Q: The target is a DUF35 domain-containing protein from Bifidobacteriaceae.

Target sequence: MERIDVYRGRPVEDEDGNTVQGPLELWRSFTGLAAPVTVSESPTESSHGVPVGYTVYIRSEEPTGVLDTDVIGLRGLMLPVDGLPAVWENPRGKHIGDVITVRIREG

Starting antibody Fv: VH: EVQLVQSGAEVKKPGASVKVSCKASGYTFTDYQIHWVRQAPGQGLEWIGGINLEEDFSFYRRKFQGRVTMTADTSTSTVYMELSSLRSEDTAVYYCARLLTKDQQIFGYWGQGTLVTVSS VL: DVQVTQSPSSLSASVGDRVTITCRSSQSLSLGYGVNALSWYLHKPGKAPQLLIYEASKRASGVPDRFSGSGSGTDFTLTISSLQPEDFATYYCQQLYTVNPTFGQGTKVEIK

Folding the sequences together gives this model.
């Protein structure tokens, strides 16, 4: 289990009157699990793959309210959320929280 | 050889529940996730959810919240999907599928499908 | 969530024809390292779907080399270099970039 910080920018207007996302601020913190998602750079049988993101399992009694425009603070990284959350349940069908994908973006 | 064998066709009335089984063989059952995908008549494929057998939890598309339960019996290498409060739009062929890899949603192996018909 | 759209919805072709199907994503599916989170499936009525291509360009085991995938980012292509009788089917692309995978609406390849 580890800390999952969610950052969000509030809508602001630029000097031309366009609505843009303001500076990111800590919106809410949760606890959860992060599982790496990997791809192979090499077709060798010994390749363990290169991490390209995480599947993040966020514990919450209620739906987290995480948006696909939010940014996740995780393991010292700031990782944009990709897509809408899925529902996470234990083996008895009890709600545990949300599942999201974050990607490591180069550049 | 990886094989996924599903239970037979079901006919249900609106409001009932259905439980479809998917028996896996040819690999170490708990090493790979099993997912469920359905196809309604004349429609494309729709992902429902999946079960992580290694970590023992399930996850699914929010539209199914409150209606879907995914469970497994490791002693028989069988996964179950139960869909409750059935509606006519739930009429579909339901497929189980094993991931090709441990961590990407690439549906490498598929069951033969189970037709579930919901009619009055 | 991420949507993928196929073109055309259907086509008619003869054995031996080269067939091209496109898939366009509402956002980039690039994972870096030349890898894209897109798969292609073949589906015949009464049969299970069959994985053809994963990571946009990698052929699944046992899939004939007449099937190839290409593209990156938002635009992807499945090509059948010389159509065979067993290739008349419906083809689906699928994004796996997000935790909620989505499929294209399908492309039906019919015998002319």
């Amino acid at each position: 289990m580890e800390r999952i910080d969610v950052y969000r920018g509030r809508p602001v207007e630029d000097e031309d009157g366009n609505t843009v996302q303001g500076p990111l601020e800590l919106w809410r913190s949760f606890t959860g699990l992060a599982a790496p998602v990997t791809v192979s750079e090499s077709p060798t049988e010994s390749s363990h793959g290169v991490p390209v993101g995480y599947t993040v399992y966020i514990r919450s009694e209620e739906p987290t309210g995480v948006l696909d425009t939010d940014v996740i603070g995780l393991r010292g990284l700031m990782l944009p959320v990709d897509g809408l959350p899925a529902v996470w349940e234990n083996p008895r069908g009890k709600h545990i929280g949300d599942v999201i994908t974050v990607r490591i973006r180069e550049g | 050889e990886v094989q996924l064998v599903q239970s037979g066709a079901e006919v249900k009335k609106p409001g009932a529940s259905v439980k479809v089984s998917c028996k896996a063989s040819g690999y170490t059952f708990t090493d790979y996730q099993i997912h469920w995908v359905r196809q309604a008549p004349g429609q494309g494929l729709e992902w429902i959810g999946g079960i992580n057998l290694e970590e023992d939890f399930s996850f699914y598309r929010r539209k199914f919240q409150g209606r879907v339960t995914m469970t497994a019996d490791t002693s028989t290498s069988t996964v179950y999907m139960e869909l409750s409060s059935l509606r006519s739009e739930d009429t579909a062929v339901y497929y189980c599928a094993r991931l090709l890899t441990k961590d990407q949603q690439i549906f490498g192996y598929w069951g033969q499908g189970t037709l579930v018909t919901v009619s009055s | 969530d991420v949507q993928v759209t196929q073109s055309p919805s259907s086509l008619s072709a003869s054995v031996g024809d080269r067939v091209t199907i496109t898939c366009r994503s509402s956002q980039s599916l690039s994972l870096g390292y030349g890898v894209n989170a897109l798969s292609w499936y073949l589906h015949k009525p009464g049969k299970a779907p069959q994985l053809l291509i994963y990571e946009a360009s990698k052929r699944a085991s046992g899939v004939p080399d007449r099937f190839s995938g290409s593209g990156s980012g938002t635009d992807f292509t499945l090509t059948i270099s010389s159509l065979q009788p067993e290739d008349f089917a419906t083809y689906y692309c699928q994004q796996l970039y997000t935790v909620n995978p989505t499929f294209g609406q399908g492309t039906k390849v019919e015998i002319k």

All structures here are computed rather than measured, as is every verdict on whether binding rises, falls or holds.

Take Y to L at position L:97, with each chain numbered sequentially, H: and L: marking the heavy and light chains, and target residues unprefixed. Does it do anything to predicted binding at all?

A: Yes, it strengthens predicted binding, and this becomes the working design. In CDR-L3, L:Y97 rests against the target's D82 and R103, with a backbone hydrogen bond to R103. Leucine keeps only the D82 contact, and L:L31 also loses touch with R103. These losses do not explain the improvement.

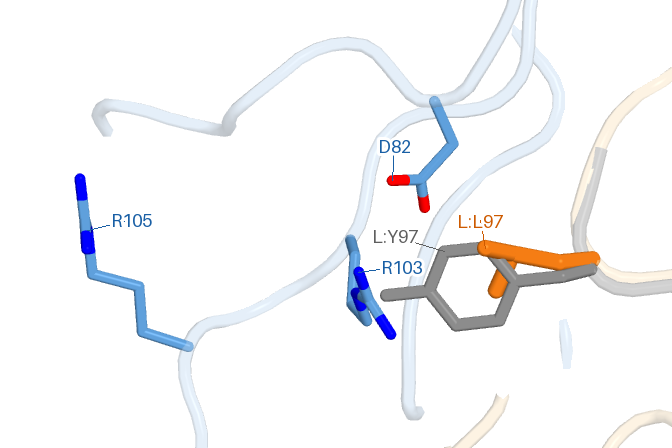
Y to L at position L:97 beside D82, R103 and R105, with the old side chain gray, the new one orange and target residues blue. Here and below, any dashes link polar atoms that lie close in one sampled model; the text follows the consensus of the predictions, so the two can differ.

Q: True or false: with V to A at position L:35, the antibody is predicted to bind less well than the working design.

A: True, far less well. L:V35 in CDR-L1 lies against the target's V39, and with alanine the complex has no reliable predicted arrangement. Trimming the side chain probably removes an important hydrophobic contact.

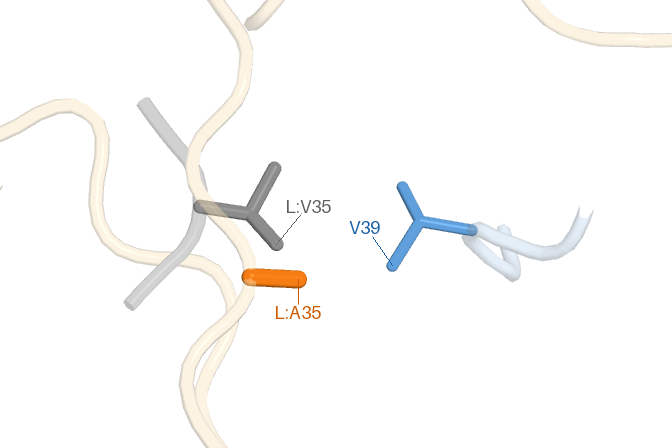
V to A at position L:35, beside the target's V39.

Q: Would a design with D to Y at position H:56 and N to D at position L:100 be expected to outcompete the working design?

A: No, it would be expected to lose badly. H:D56 in CDR-H2 touches P91, while L:N100 in CDR-L3 hydrogen-bonds to the backbone of L84 and P85. The variant cannot be placed with confidence. Aspartate lacks the amide that lets asparagine donate hydrogen bonds, a possible cause, but the bulky tyrosine could also be responsible.

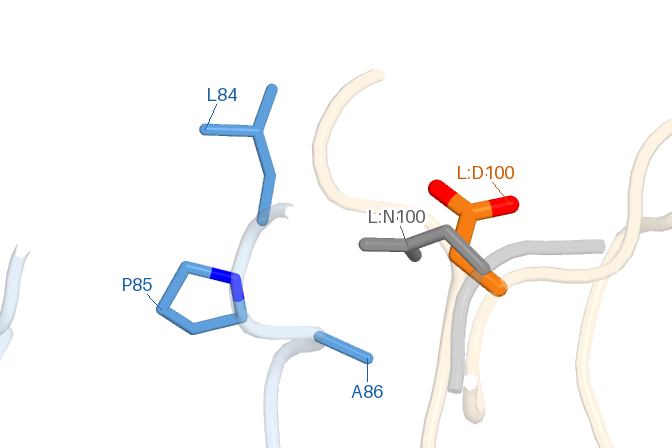
N to D at position L:100, with the target's L84, P85 and A86.

Q: What does T to H at position L:98 do to modelled binding?

A: It weakens it greatly. L:T98 in CDR-L3 fits against D82 and G83, and histidine leaves no convincing binding mode. Glycine lets a neighbour come very close to the target's backbone, so there may be too little room for a ring.

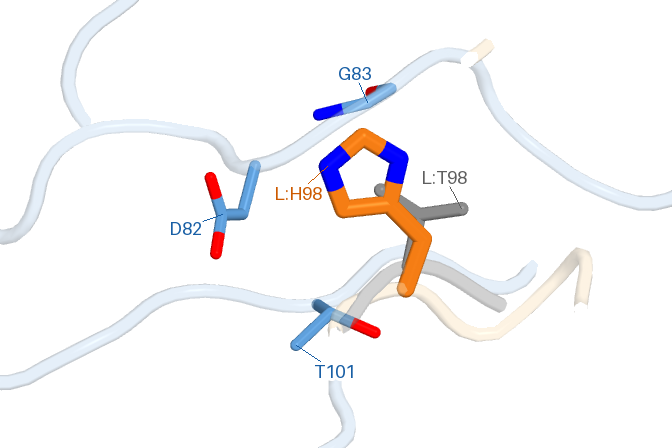
T to H at position L:98, near the target's D82, G83 and T101.

Q: Does S to V at position H:58, together with L to Y at position L:97, sacrifice predicted strength?

A: Yes, predicted strength drops, so neither is kept. In CDR-H2, valine preserves the serine's backbone-to-backbone hydrogen bond with E89 and adds packing against that residue. Tyrosine regains its contact and backbone bond with R103. Undoing the earlier favorable substitution is a plausible cause, though the valine arrives with it.

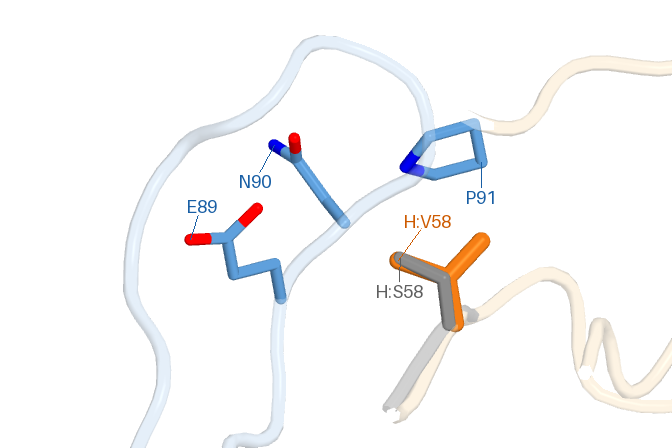
S to V at position H:58, alongside the target's E89, N90 and P91.

Q: Does pairing S to V at position H:58 with L to N at position L:96 do anything to computed binding?

A: Yes, it strengthens it, and both enter the working design. H:V58 keeps the backbone bond with E89 and now leans on P91. Position L:96 in CDR-L3 has no lasting target contact with either side chain. Elsewhere, H:D103 meets V37 and L:S30 meets G107. Valine suits an extended backbone and a nonpolar neighbour, while asparagine may adjust its loop, but the credit cannot be divided.

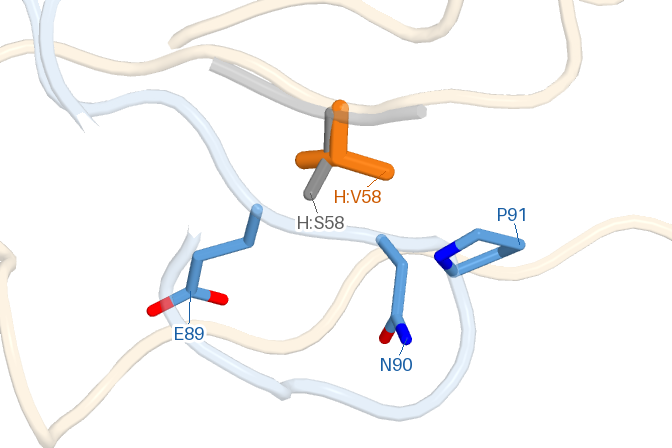
S to V at position H:58, shown with the target's E89, N90 and P91.

Q: True or false: with D to F at position H:103 and N to W at position L:100, predicted binding falls below the working design's.

A: True, far below, and no dependable complex emerges. H:D103 in CDR-H3 touches V37 and hydrogen-bonds to both the backbone and side chain of T38. L:N100 bonds to the backbone of L84 and P85. Large aromatic groups probably disrupt these compact polar contacts, though either substitution might account for the loss.

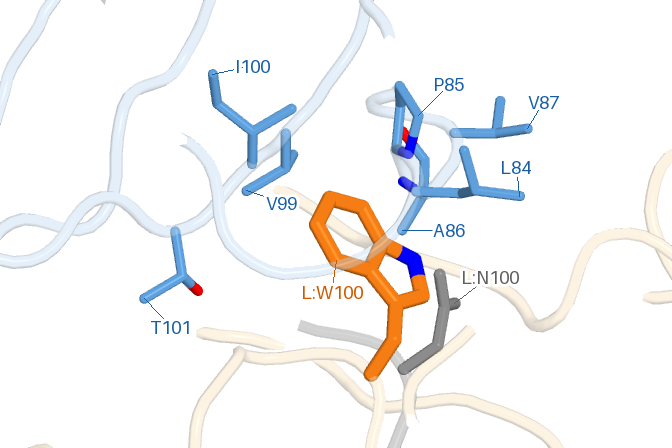
N to W at position L:100, overlaid on the earlier design's pose, with target residues including L84, P85, A86 and V87.

Q: Would S to D at position L:30 plus L to Y at position L:97 be expected to beat the working design?

A: No, that design is predicted to lose by a wide margin. L:S30 in CDR-L1 touches G107, whereas aspartate finds no consistent partner. Tyrosine keeps D82, recovers its R103 contacts and hydrogen-bonds to R105. Meanwhile L:D1 gains contact with L84, and H:D103 loses V37. A negative charge may be unwelcome near the target's acidic C-terminal end, but tyrosine at L:97 has already fared worse than leucine and may share the blame.

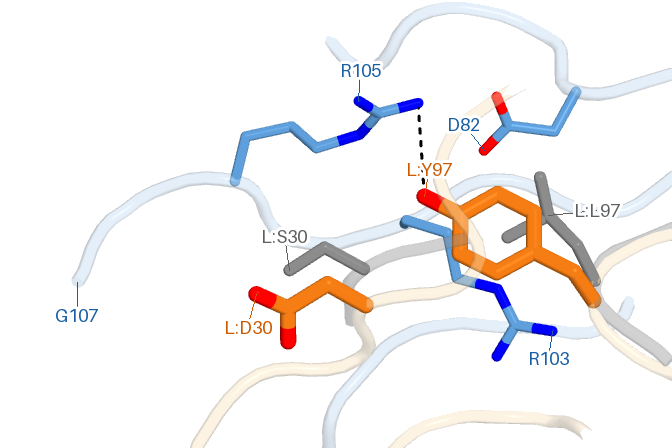
L to Y at position L:97 and S to D at position L:30, with the target's D82, R103, R105 and G107.

Q: What does S to N at position L:28 do to predicted binding?

A: Nothing notable, so the working design stands. The serine, in CDR-L1, only grazes R103 and G107. With asparagine, both this position and L:S30 form backbone hydrogen bonds to R103. Such bonds may do little more than replace bonds to water.

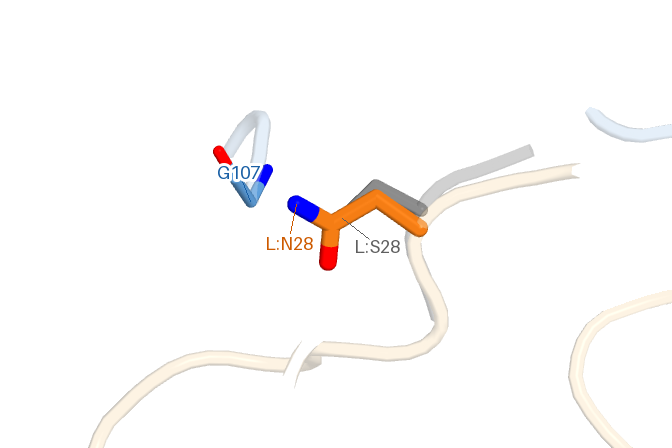
S to N at position L:28, near the target's G107.

Q: Does K to R at position L:58 sacrifice modelled binding strength?

A: No, modelled strength is preserved, but without a gain the lysine stays. It just brushes S40 from CDR-L2, whereas arginine hydrogen-bonds to the backbone of S40 and E41 and lies against E41 and P43. The cost of immobilizing a long side chain and a target loop may offset these contacts.

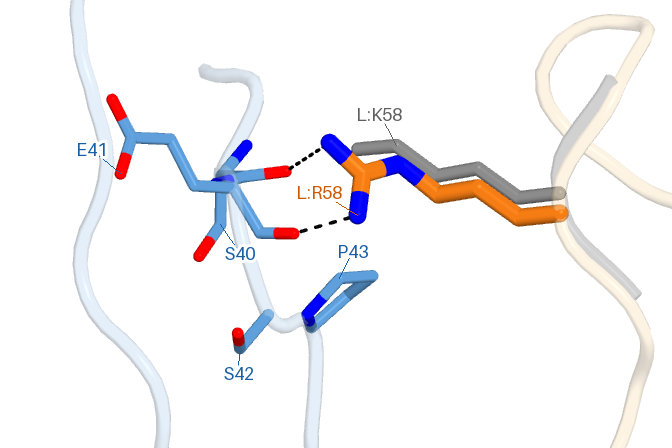
K to R at position L:58, beside the target's S40, E41, S42 and P43.

Q: Does V to L at position L:99 affect predicted binding at all?

A: Yes, it weakens it severely. L:V99 in CDR-L3 nestles among the target's P85, A86, V99 and I100, with a backbone hydrogen bond to T101. With leucine, the antibody's placement becomes uncertain. Both side chains are hydrophobic, so the likely problem is shape: leucine is longer and branches farther from the backbone.

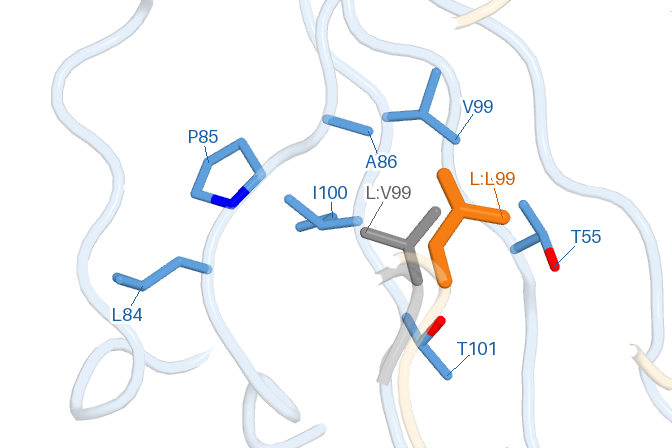
V to L at position L:99, among target residues including P85, A86, V99, I100 and T101.

Q: True or false: with T to K at position L:98, the antibody is no longer expected to bind as well.

A: True, expected binding is much poorer. Threonine's fit against D82 and G83 gives way to a complex that cannot be modelled reliably. Lysine might seem a natural partner for acidic D82, but its length probably matters more than its charge here.

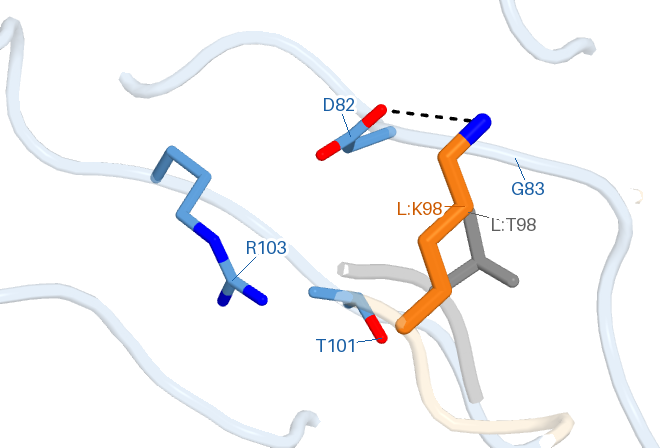
T to K at position L:98, with the target's D82, G83, T101 and R103.

Q: Would a design with P to T at position L:101 outcompete the working design in the predictions?

A: Yes, plausibly it would, and it becomes the working design. Neither residue at this CDR-L3 position holds a contact with the target. However, L:D1 gains a hydrogen bond to the backbone of L84, L:S30 gains a backbone bond to R103, and L:L31 settles against R103. Removing proline's backbone constraint may help the surrounding light chain seat itself.

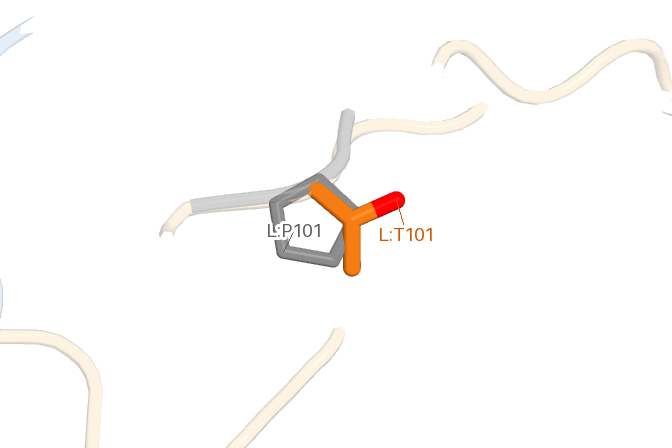
P to T at position L:101, with no target residue close enough to be drawn.

Q: What does T to Y at position L:98 do to computed binding?

A: It weakens it sharply, leaving no trustworthy bound arrangement. Tyrosine puts a large ring where threonine meets D82 and G83. Histidine, lysine and tyrosine differ in chemistry but are all bigger than threonine, which points to crowding.

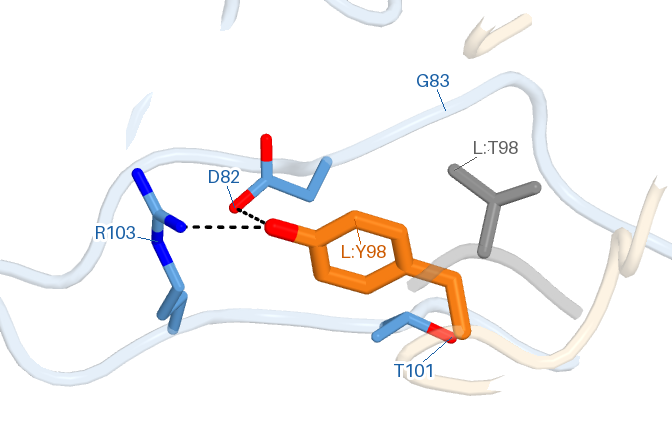
T to Y at position L:98, near the target's D82, G83, T101 and R103.

Q: Do S to Y at position L:30 and Y to H at position L:33 together sacrifice predicted strength?

A: No, it stays about level, and the working design is unchanged. L:S30 bonds through its backbone to R103 and both touches and hydrogen-bonds to G107, while tyrosine merely skims R103. Also in CDR-L1, L:Y33 covers V50 and V52 and bonds to R105, while histidine retains only V50. H:V58 loses P91 as well. The contacts do not explain the even result, though it suggests some are dispensable.

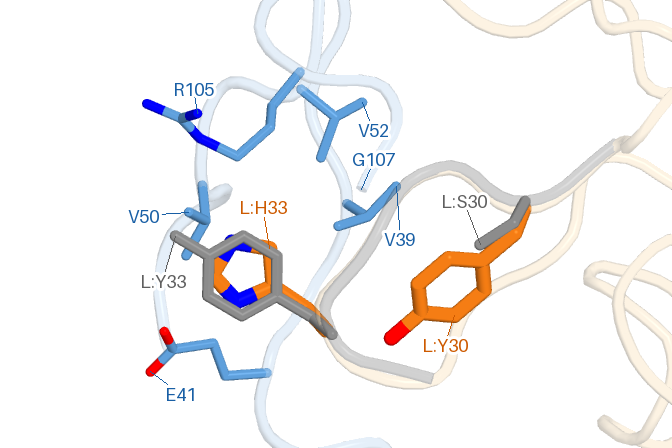
Y to H at position L:33 and S to Y at position L:30, with target residues including V50, V52, R105 and G107.

Q: Does D to V at position H:56, combined with T to H at position L:98, do anything to modelled binding?

A: Yes, it weakens it drastically. H:D56 ordinarily meets P91 and L:T98 meets D82 and G83, but this variant has no assured position on the target. Histidine alone was already very damaging in an earlier design, so little can be learned about the valine.

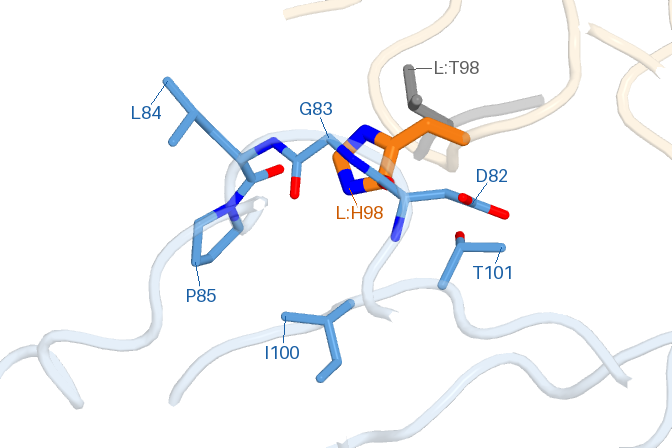
T to H at position L:98, with target residues including D82, G83, L84 and T101.

Q: True or false: with Y to D at position L:33, predicted binding falls short of the working design's.

A: True, by a long way. The tyrosine's contacts with V50, V52 and R105 disappear, and aspartate sits near the similarly charged E106. L:D1 also loses its bond to L84, and L:S30 its packing against G107. Since the design with histidine here holds up, charge repulsion and the loss of a ring over V50 are likely causes.

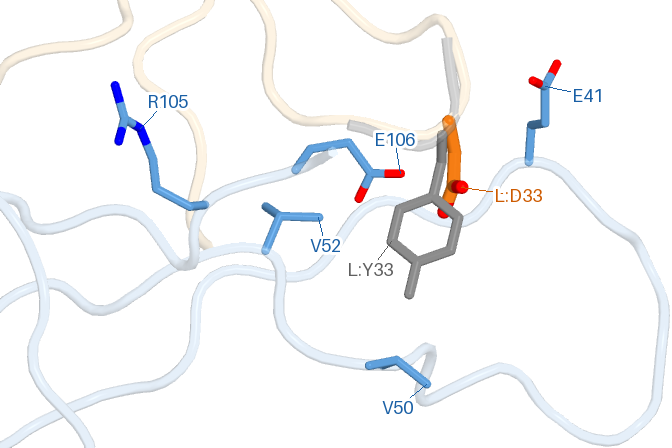
Y to D at position L:33, with the target's E41, V50, V52, R105 and E106.

Q: Which design comes out best overall?

A: The one carrying S to V at position H:58, L to N at position L:96, Y to L at position L:97 and P to T at position L:101. It is predicted to bind far better than the start, with a confidently modelled interface.

Its sequence: VH: EVQLVQSGAEVKKPGASVKVSCKASGYTFTDYQIHWVRQAPGQGLEWIGGINLEEDFVFYRRKFQGRVTMTADTSTSTVYMELSSLRSEDTAVYYCARLLTKDQQIFGYWGQGTLVTVSS VL: DVQVTQSPSSLSASVGDRVTITCRSSQSLSLGYGVNALSWYLHKPGKAPQLLIYEASKRASGVPDRFSGSGSGTDFTLTISSLQPEDFATYYCQQNLTVNTTFGQGTKVEIK

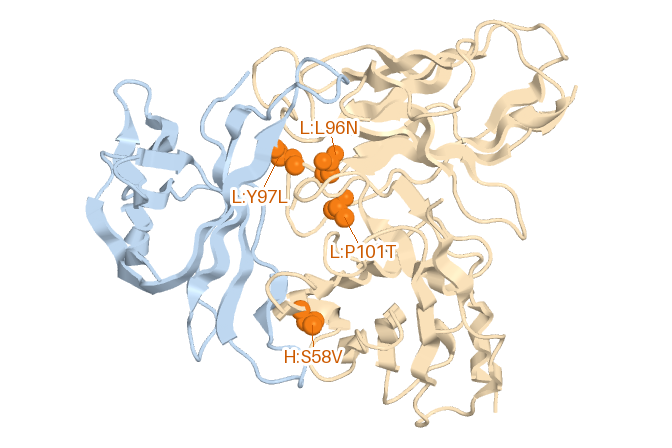
The whole final complex, with the target pale blue, the antibody pale orange and side chains that differ from the start as orange spheres.

Q: What does this target want from a binder?

A: The predictions favor a heavy chain that pairs its backbone with the target's strand, H:V58 with E89 and H:Y60 with V87. Aromatic H:F57 covers L33, Y57 and W88, H:R62 forms a salt bridge with D98, and polar H:D103 and H:Q104 bond to T38, although none of these is varied alone.

In the light chain, they favor compact side chains: threonine at L:98 against D82 and G83, valine at L:99 in the hydrophobic patch, and probably asparagine at L:100 for the backbone of L84 and P85. Leucine is preferred to tyrosine at L:97, and threonine to proline at L:101, behind the contact surface. CDR-L1 does well with valine at L:35 against V39 and a ring at L:33 over V50.

The predictions argue against enlarging L:98 or L:99, shrinking L:35, or placing an acid near E106. Extra contacts from L:28 or L:58 bring no clear predicted gain, so a close fit around CDR-L3 appears to matter more than added bonds at the edges.